Scientist: The target is the bacterial phosphocarrier protein HPr: MIKTQIKIINKLGLHARASAKFVSTAARFQSHIDVTKDSQTVNGKSIMGVMMLAANKGSELTLEIDGPDEEAMNEALVQLINNYFGEGE

The starting antibody Fv, with heavy (HC) and light (LC) chains each numbered sequentially, is: VH: QVQLVQSGAEVKKPGASVKVSCKASGYTSTRADIHWVRQAPGQGLEWVGWISIKRGLTFYAQKFRGRVTMTRDTSISTAYMELSRLRSDDTAVYYCAREYYIRGGRPGAYWGRGTLVTVSS VL: QAVLTQPPSVSGAPGQRVTISCTGSSSNDLEEYDVHWYQQLPGTAPKLLIYGNDDRPSGVPDRFSGSKSGTSASLAITGLQAEDEADYYCQSIDASLEEAVFGGGTQLTVL

In silico complex, binder last:
Amino acid sequence: MIKTQIKIINKLGLHARASAKFVSTAARFQSHIDVTKDSQTVNGKSIMGVMMLAANKGSELTLEIDGPDEEAMNEALVQLINNYFGEGE
Amino acid sequence: QVQLVQSGAEVKKPGASVKVSCKASGYTSTRADIHWVRQAPGQGLEWVGWISIKRGLTFYAQKFRGRVTMTRDTSISTAYMELSRLRSDDTAVYYCAREYYIRGGRPGAYWGRGTLVTVSS
Amino acid sequence: QAVLTQPPSVSGAPGQRVTISCTGSSSNDLEEYDVHWYQQLPGTAPKLLIYGNDDRPSGVPDRFSGSKSGTSASLAITGLQAEDEADYYCQSIDASLEEAVFGGGTQLTVL
Repeated sequence: MIKTQIKIINKLGLHARASAKFVSTAARFQSHIDVTKDSQTVNGKSIMGVMMLAANKGSELTLEIDGPDEEAMNEALVQLINNYFGEGE
Repeated sequence: QVQLVQSGAEVKKPGASVKVSCKASGYTSTRADIHWVRQAPGQGLEWVGWISIKRGLTFYAQKFRGRVTMTRDTSISTAYMELSRLRSDDTAVYYCAREYYIRGGRPGAYWGRGTLVTVSS
Repeated sequence: QAVLTQPPSVSGAPGQRVTISCTGSSSNDLEEYDVHWYQQLPGTAPKLLIYGNDDRPSGVPDRFSGSKSGTSASLAITGLQAEDEADYYCQSIDASLEEAVFGGGTQLTVL
């Protein structure tokens, strides 16, 4: 299991489009993922769950990834977030 | 095999409320999320809402906000959907469905067999 | 003005290939959102057929496949069989309401 703390840095945060990219990326891997913001934990493969976090820019997320491809999943999601969900800002 | 067992058919009058249950039997995971979907006679599927079983977080379709409440009781692996102020166009089969996830849980999305709710005077 | 548009019906002979389209709208740019497909046999609950545009759950035959290009998604069925006669629904997200939405459904008839 990998536990990663990461900050949301894109301007619009985890709005619907960014949430969709997160979930689409996570869904390509076999590993399980929980995403926690503050004390709220959701399934990171659930578009409804991820959108419900309403994580704005500056929000701290904890990714808990567990499975056979957990390292690859973690790298992909960290890269996605640090690349501003492909939004340029 | 995981099965979703729903409560039986209900006949209600306009203005009443109905509470449909959806019990997971067999192996279950607290990571499972439940969607509620309805289908009026001869019509297509309509999404009603979603509940996270682990945390009880909910998200409702705009059409049903103010009339629907989704809850769960993790001690008996059961999710509930309550719809209030019923009208005749709420007559439908109400399905619960487990959201599909690729992880150490069970493969494949499972749907309950549906609960017919008939609203008539 | 459906968010997801499907043809109301399609048909094919046994052994043929058929496709069912699911076209997005201004409320759903399918380029950005995953599409899932459900099969509903007569008198039964829906069954997940394809998730994440192109993935099959365990137990779904490989003659079912999904794809997505631009604002359109497609379910393909090869080697059509009589038991494939059913209603098929695509499902995605209504971006303006931020909620799940189904297409209107497609009735497949096997001739």

Colleague: Every structure and outcome here is a computational prediction, with no assay behind it.

Scientist: The first step is LC I93R, at an isoleucine resting against target I47. How does its affinity compare with the starting design's?

Colleague: It is predicted to fall far short, so the start remains the parent sequence, our best so far. No reliable pose emerges. A long, charged side chain probably suits this hydrophobic spot poorly.

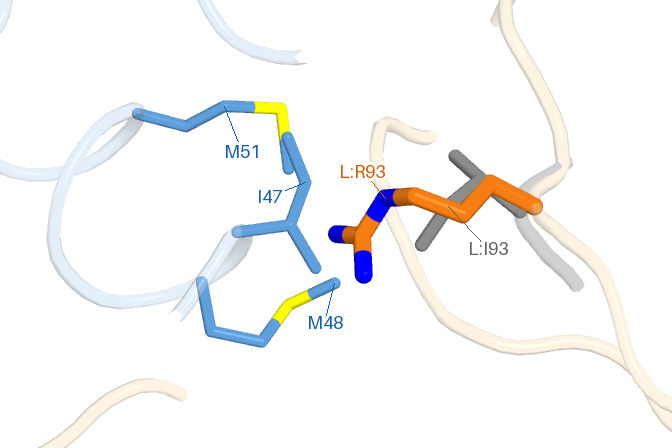
LC I93R is overlaid on the earlier pose, with the old side chain gray, the new one orange, and target I47, M48 and M51 blue. Throughout, dashed lines are the polar contacts of just the one model drawn; the text goes by what most predictions agree on, which may be fewer bonds.

Scientist: HC R31 lies against target H32 and hydrogen-bonds to it. Would HC R31T improve our hit?

Colleague: No, it is predicted to be a lateral change, and we keep arginine. Threonine makes no lasting contact, suggesting that those interactions contribute little.

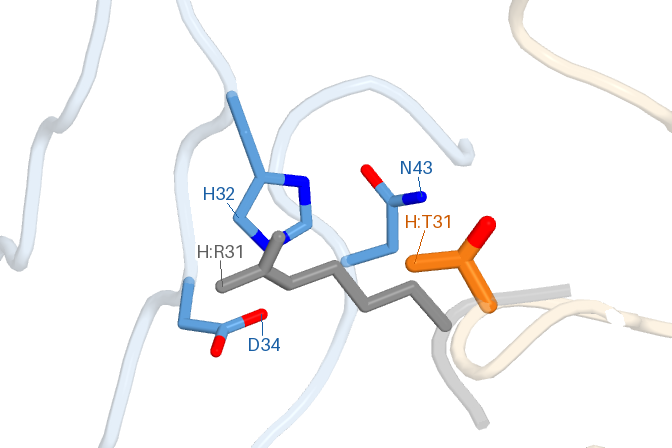
HC R31T is shown with target H32, D34 and N43.

Scientist: LC Y33 sits against target A20. Would LC Y33F outcompete the parent sequence?

Colleague: Yes, it is expected to, and we carry it forward. Phenylalanine covers target A16, R17 and A20. LC D29 gains a salt bridge to target R17, LC E32 meets target K21 and LC I93 reaches target M51, though HC R55 loses its hydrogen bond to target T41. Removing the hydroxyl may let the ring settle better against this helix.

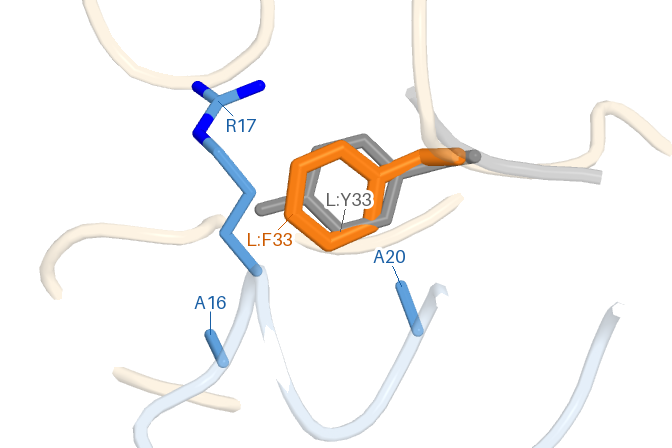
LC Y33F is shown with target A16, R17 and A20.

Scientist: HC R31 now touches target H32 and forms a salt bridge with target D34. What happens to affinity with HC R31W?

Colleague: Predicted affinity holds steady, so arginine stays. Tryptophan only grazes target H32 and N43, again suggesting a tolerant position.

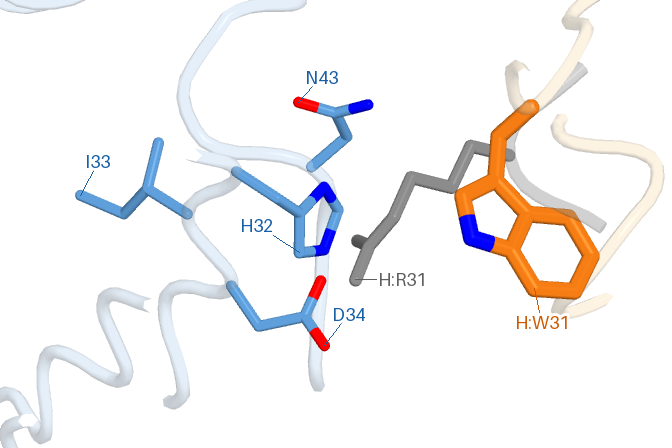
HC R31W is shown with target H32, I33, D34 and N43.

Scientist: LC A95, in CDR-L3, just brushes target A16. Does LC A95G strengthen binding?

Colleague: No, modelled binding weakens. Glycine brushes the same residue, but the salt bridges from LC D29 to target R17 and LC E32 to target K21 disappear. Added loop flexibility may unsettle these neighbors.

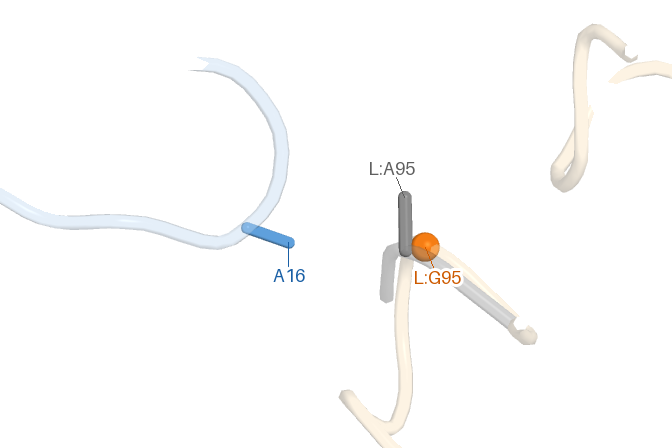
LC A95G is shown with target A16.

Scientist: LC F33 covers target A16, R17 and A20. How does LC F33E compare with the parent sequence?

Colleague: Its computed affinity is far lower, and no dependable pose is found. Despite the nearby arginine, this site probably needs a nonpolar surface and penalizes burying a charge.

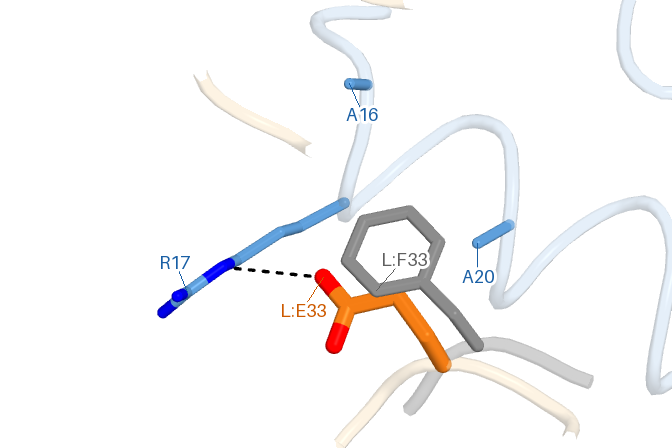
LC F33E is shown with target A16, R17 and A20.

Scientist: HC W50, in CDR-H2, lies over target M48 and G49. Would HC W50H be an improvement?

Colleague: No, the prediction is a setback. Histidine retains only target M48, and the pose shifts. New salt bridges form elsewhere, but HC D33 loses its hydrogen bond to target S46, and HC F59 leaves target M51. The smaller ring probably cannot fill tryptophan's space.

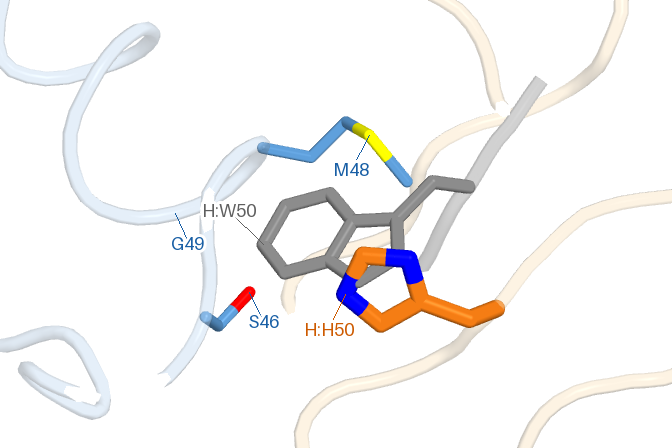
HC W50H is shown with target S46, M48 and G49.

Scientist: HC G104, in CDR-H3, skims target Q30. Would HC G104Y outcompete the parent sequence?

Colleague: Plausibly not; they are predicted to be evenly matched, and glycine stays. Tyrosine does settle against target Q30, but that contact apparently adds little.

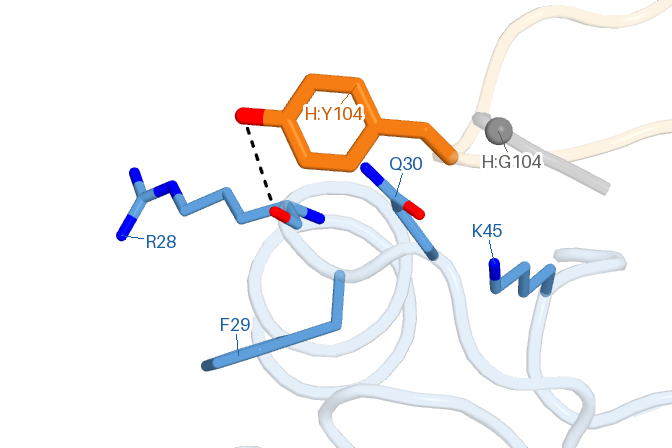
HC G104Y is shown with target R28, F29, Q30 and K45.

Scientist: What happens to affinity when HC W50S removes the ring over target M48 and G49?

Colleague: Computed affinity falls. Serine holds no stable contact, and the hydrogen bond from HC D33 to target S46 is lost again. Both smaller replacements suggest that tryptophan's broad face helps seat the heavy chain.

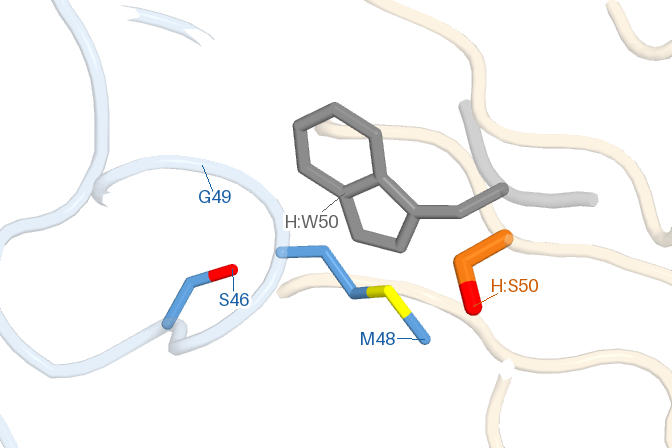
HC W50S is shown with target S46, M48 and G49.

Scientist: LC E32 forms salt bridges with target R17 and K21, and also leans on that lysine. Does LC E32D bring stronger binding?

Colleague: Yes, stronger binding is predicted, and the swap joins the parent sequence. Aspartate keeps the bridge to target R17 and still touches target K21, though without a salt bridge. The shorter side chain may hold its charge in place at less cost in flexibility; the contacts alone don't explain the gain.

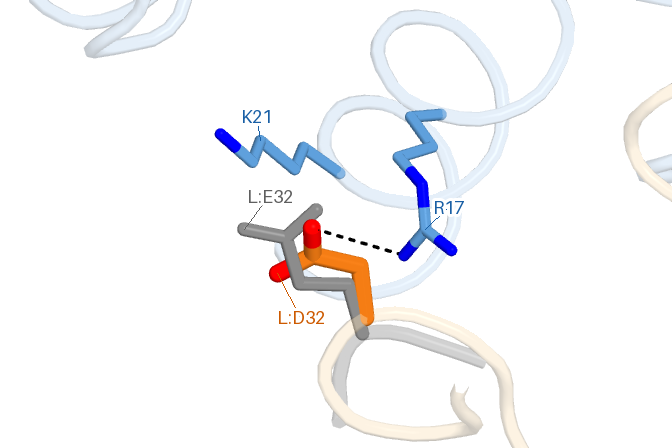
LC E32D is shown with target R17 and K21.

Scientist: LC E98 rests on target A16 and hydrogen-bonds to its backbone. How does LC E98K compare in affinity?

Colleague: It is predicted to fall short of the parent sequence. Lysine meets target M51 instead, and LC D29 loses its bridge to target R17. Lysine's side chain cannot accept a backbone hydrogen bond, and its charge probably suits this basic patch poorly.

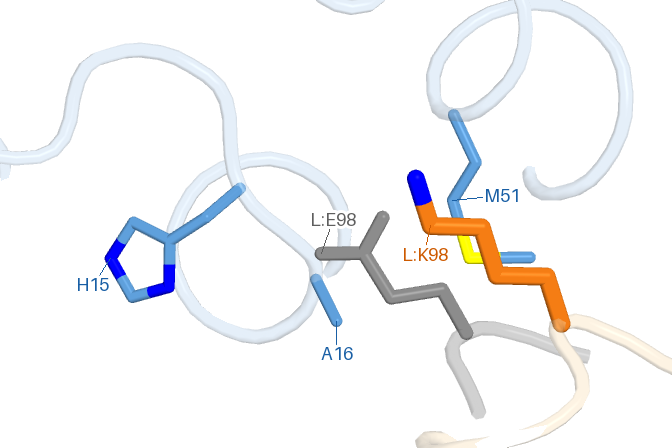
LC E98K is shown with target H15, A16 and M51.

Scientist: Next door, LC E99 only grazes target M48 and M51. Would LC E99I improve our hit?

Colleague: No, a large setback is predicted. Isoleucine has no persistent contact. HC R31 loses a hydrogen bond to target H32, and HC W50 replaces HC L57 against target M52. These changes don't explain so large a drop; perhaps glutamate supports the loop's shape.

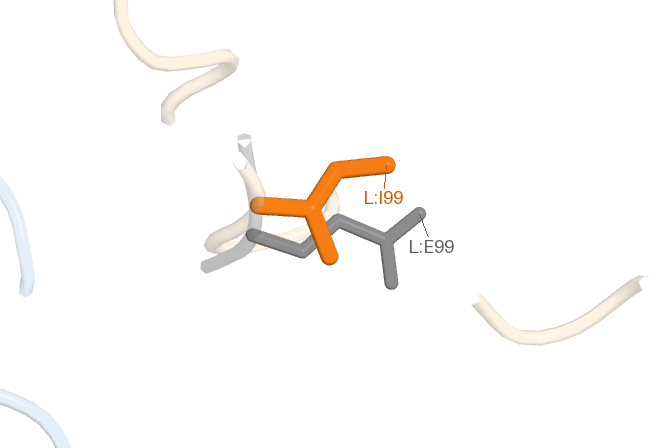
LC E99I is shown with no target residue close enough to draw.

Scientist: LC F33Y returns the hydroxyl to the ring on target A16, R17 and A20. Would it outcompete the parent sequence?

Colleague: No, it is expected to lose. Tyrosine touches the same residues, but LC D29 loses its bridge to target R17, and LC D32 leaves target K21. Accommodating the hydroxyl seems to disturb the surrounding CDR-L1 loop.

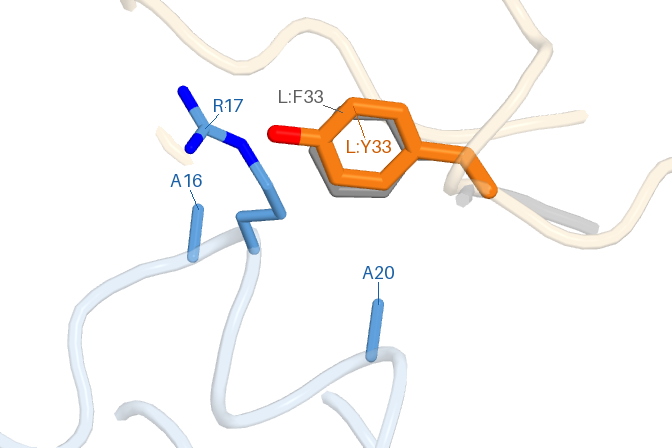
LC F33Y is shown with target A16, R17 and A20.

Scientist: LC D32 pairs with the charge of target R17 and touches target K21. What does LC D32Y do to affinity?

Colleague: Predicted affinity falls. Tyrosine lies against both residues without a salt bridge. LC F33 also leaves target R17, and LC E98 loses its hydrogen bond to target A16. Lost charge and added bulk may both matter.

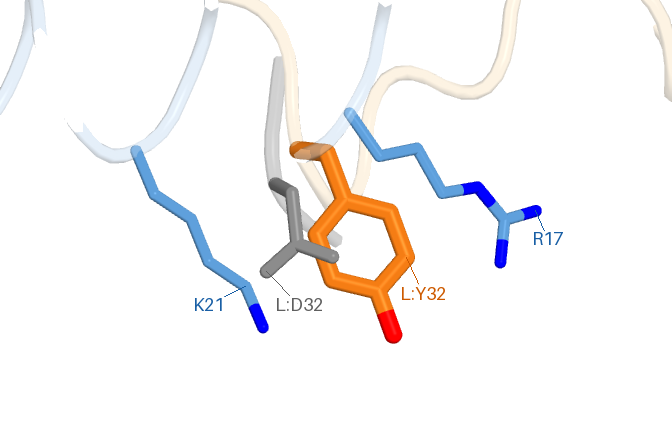
LC D32Y is shown with target R17 and K21.

Scientist: LC D34 now makes only glancing contact with target S24. Does LC D34Q strengthen binding?

Colleague: No, modelled binding matches the parent sequence, which we keep. Glutamine skims target S24 and A27, probably too lightly to matter.

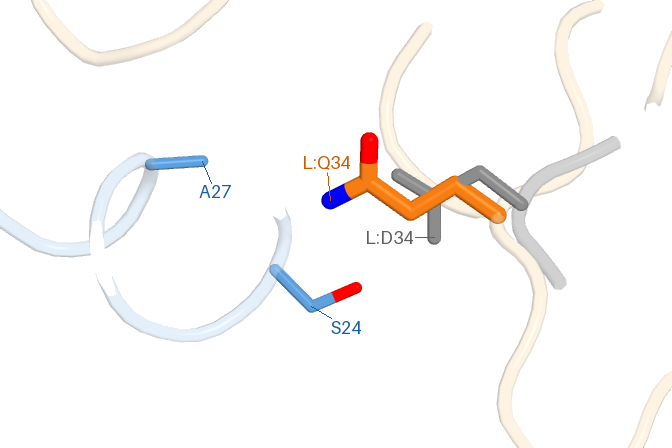
LC D34Q is shown with target S24 and A27.

Scientist: LC N53, in CDR-L2, has no consistent contact with HPr. How does LC N53D compare?

Colleague: Its predicted affinity closely matches the parent's, so asparagine stays. Aspartate also finds no partner, and its charge is presumably too distant to help.

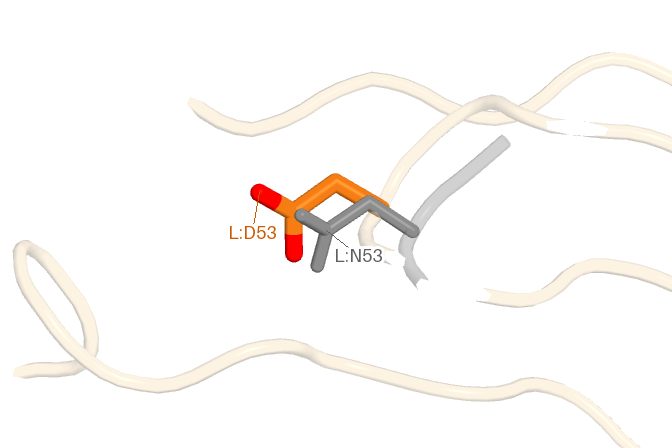
LC N53D is shown with no target residue close enough to draw.

Scientist: HC F59, in CDR-H2, presses against target M51 and M52. Would HC F59Y improve our hit?

Colleague: Yes, an improvement is predicted, and we adopt it. Tyrosine lies against target M48 and M52, while HC R31 loses its hydrogen bond to target H32. The ring may fit the methionines better, but no target hydrogen bond appears to explain the hydroxyl's benefit.

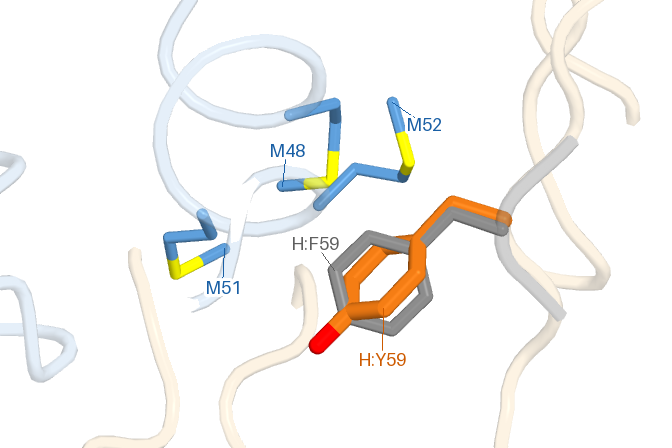
HC F59Y is shown with target M48, M51 and M52.

Scientist: Would LC F33L, replacing the ring on target A16, R17 and A20, outcompete this parent sequence?

Colleague: Plausibly not; the predictions put them level, and phenylalanine stays. Leucine touches only target R17. LC D32 loses its bridge to that arginine, while HC D33 gains a hydrogen bond to target S46. Being nonpolar may matter more here than being aromatic.

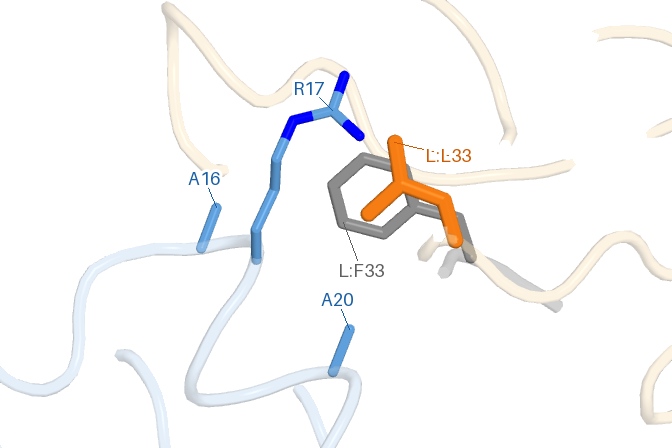
LC F33L is shown with target A16, R17 and A20.

Scientist: Which design ranks highest overall?

Colleague: LC Y33F + LC E32D + HC F59Y, which has a confidently modelled interface and is predicted to bind far better than the start: VH: QVQLVQSGAEVKKPGASVKVSCKASGYTSTRADIHWVRQAPGQGLEWVGWISIKRGLTYYAQKFRGRVTMTRDTSISTAYMELSRLRSDDTAVYYCAREYYIRGGRPGAYWGRGTLVTVSS VL: QAVLTQPPSVSGAPGQRVTISCTGSSSNDLEDFDVHWYQQLPGTAPKLLIYGNDDRPSGVPDRFSGSKSGTSASLAITGLQAEDEADYYCQSIDASLEEAVFGGGTQLTVL

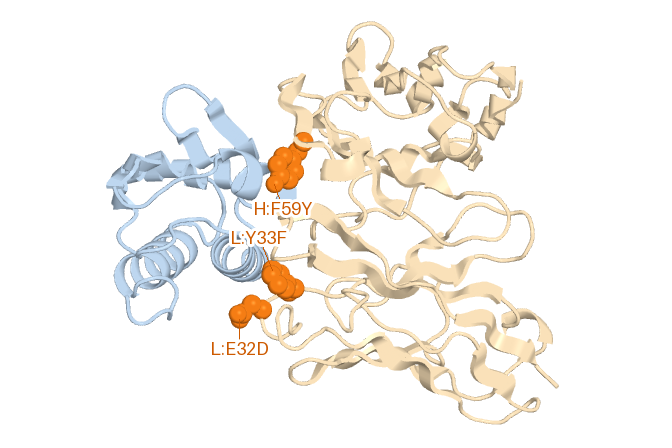
The final complex shows HPr in pale blue and the binder in pale orange, with LC D32, LC F33 and HC Y59 as orange spheres.

Scientist: What does HPr want from a binder, then?

Colleague: The predictions favor covering two patches. Around target A16, R17, A20 and K21, they favor a nonpolar residue at LC 33, phenylalanine or leucine, among acidic neighbors: LC D29 and the short LC D32 toward target R17, and LC E98 at the backbone of target A16.

Over target I47, M48, G49, M51 and M52, they favor hydrophobic LC I93 and broad aromatics at HC W50 and HC Y59, with HC W47 and HC L57 also in contact.

They disfavor arginine at LC 93, polar groups at LC 33, tyrosine at LC 32, lysine at LC 98 and smaller residues at HC 50. They also favor keeping LC A95 and LC E99 despite their light contacts, whereas the swaps at HC 31, HC 104, LC 34 and LC 53 make little predicted difference.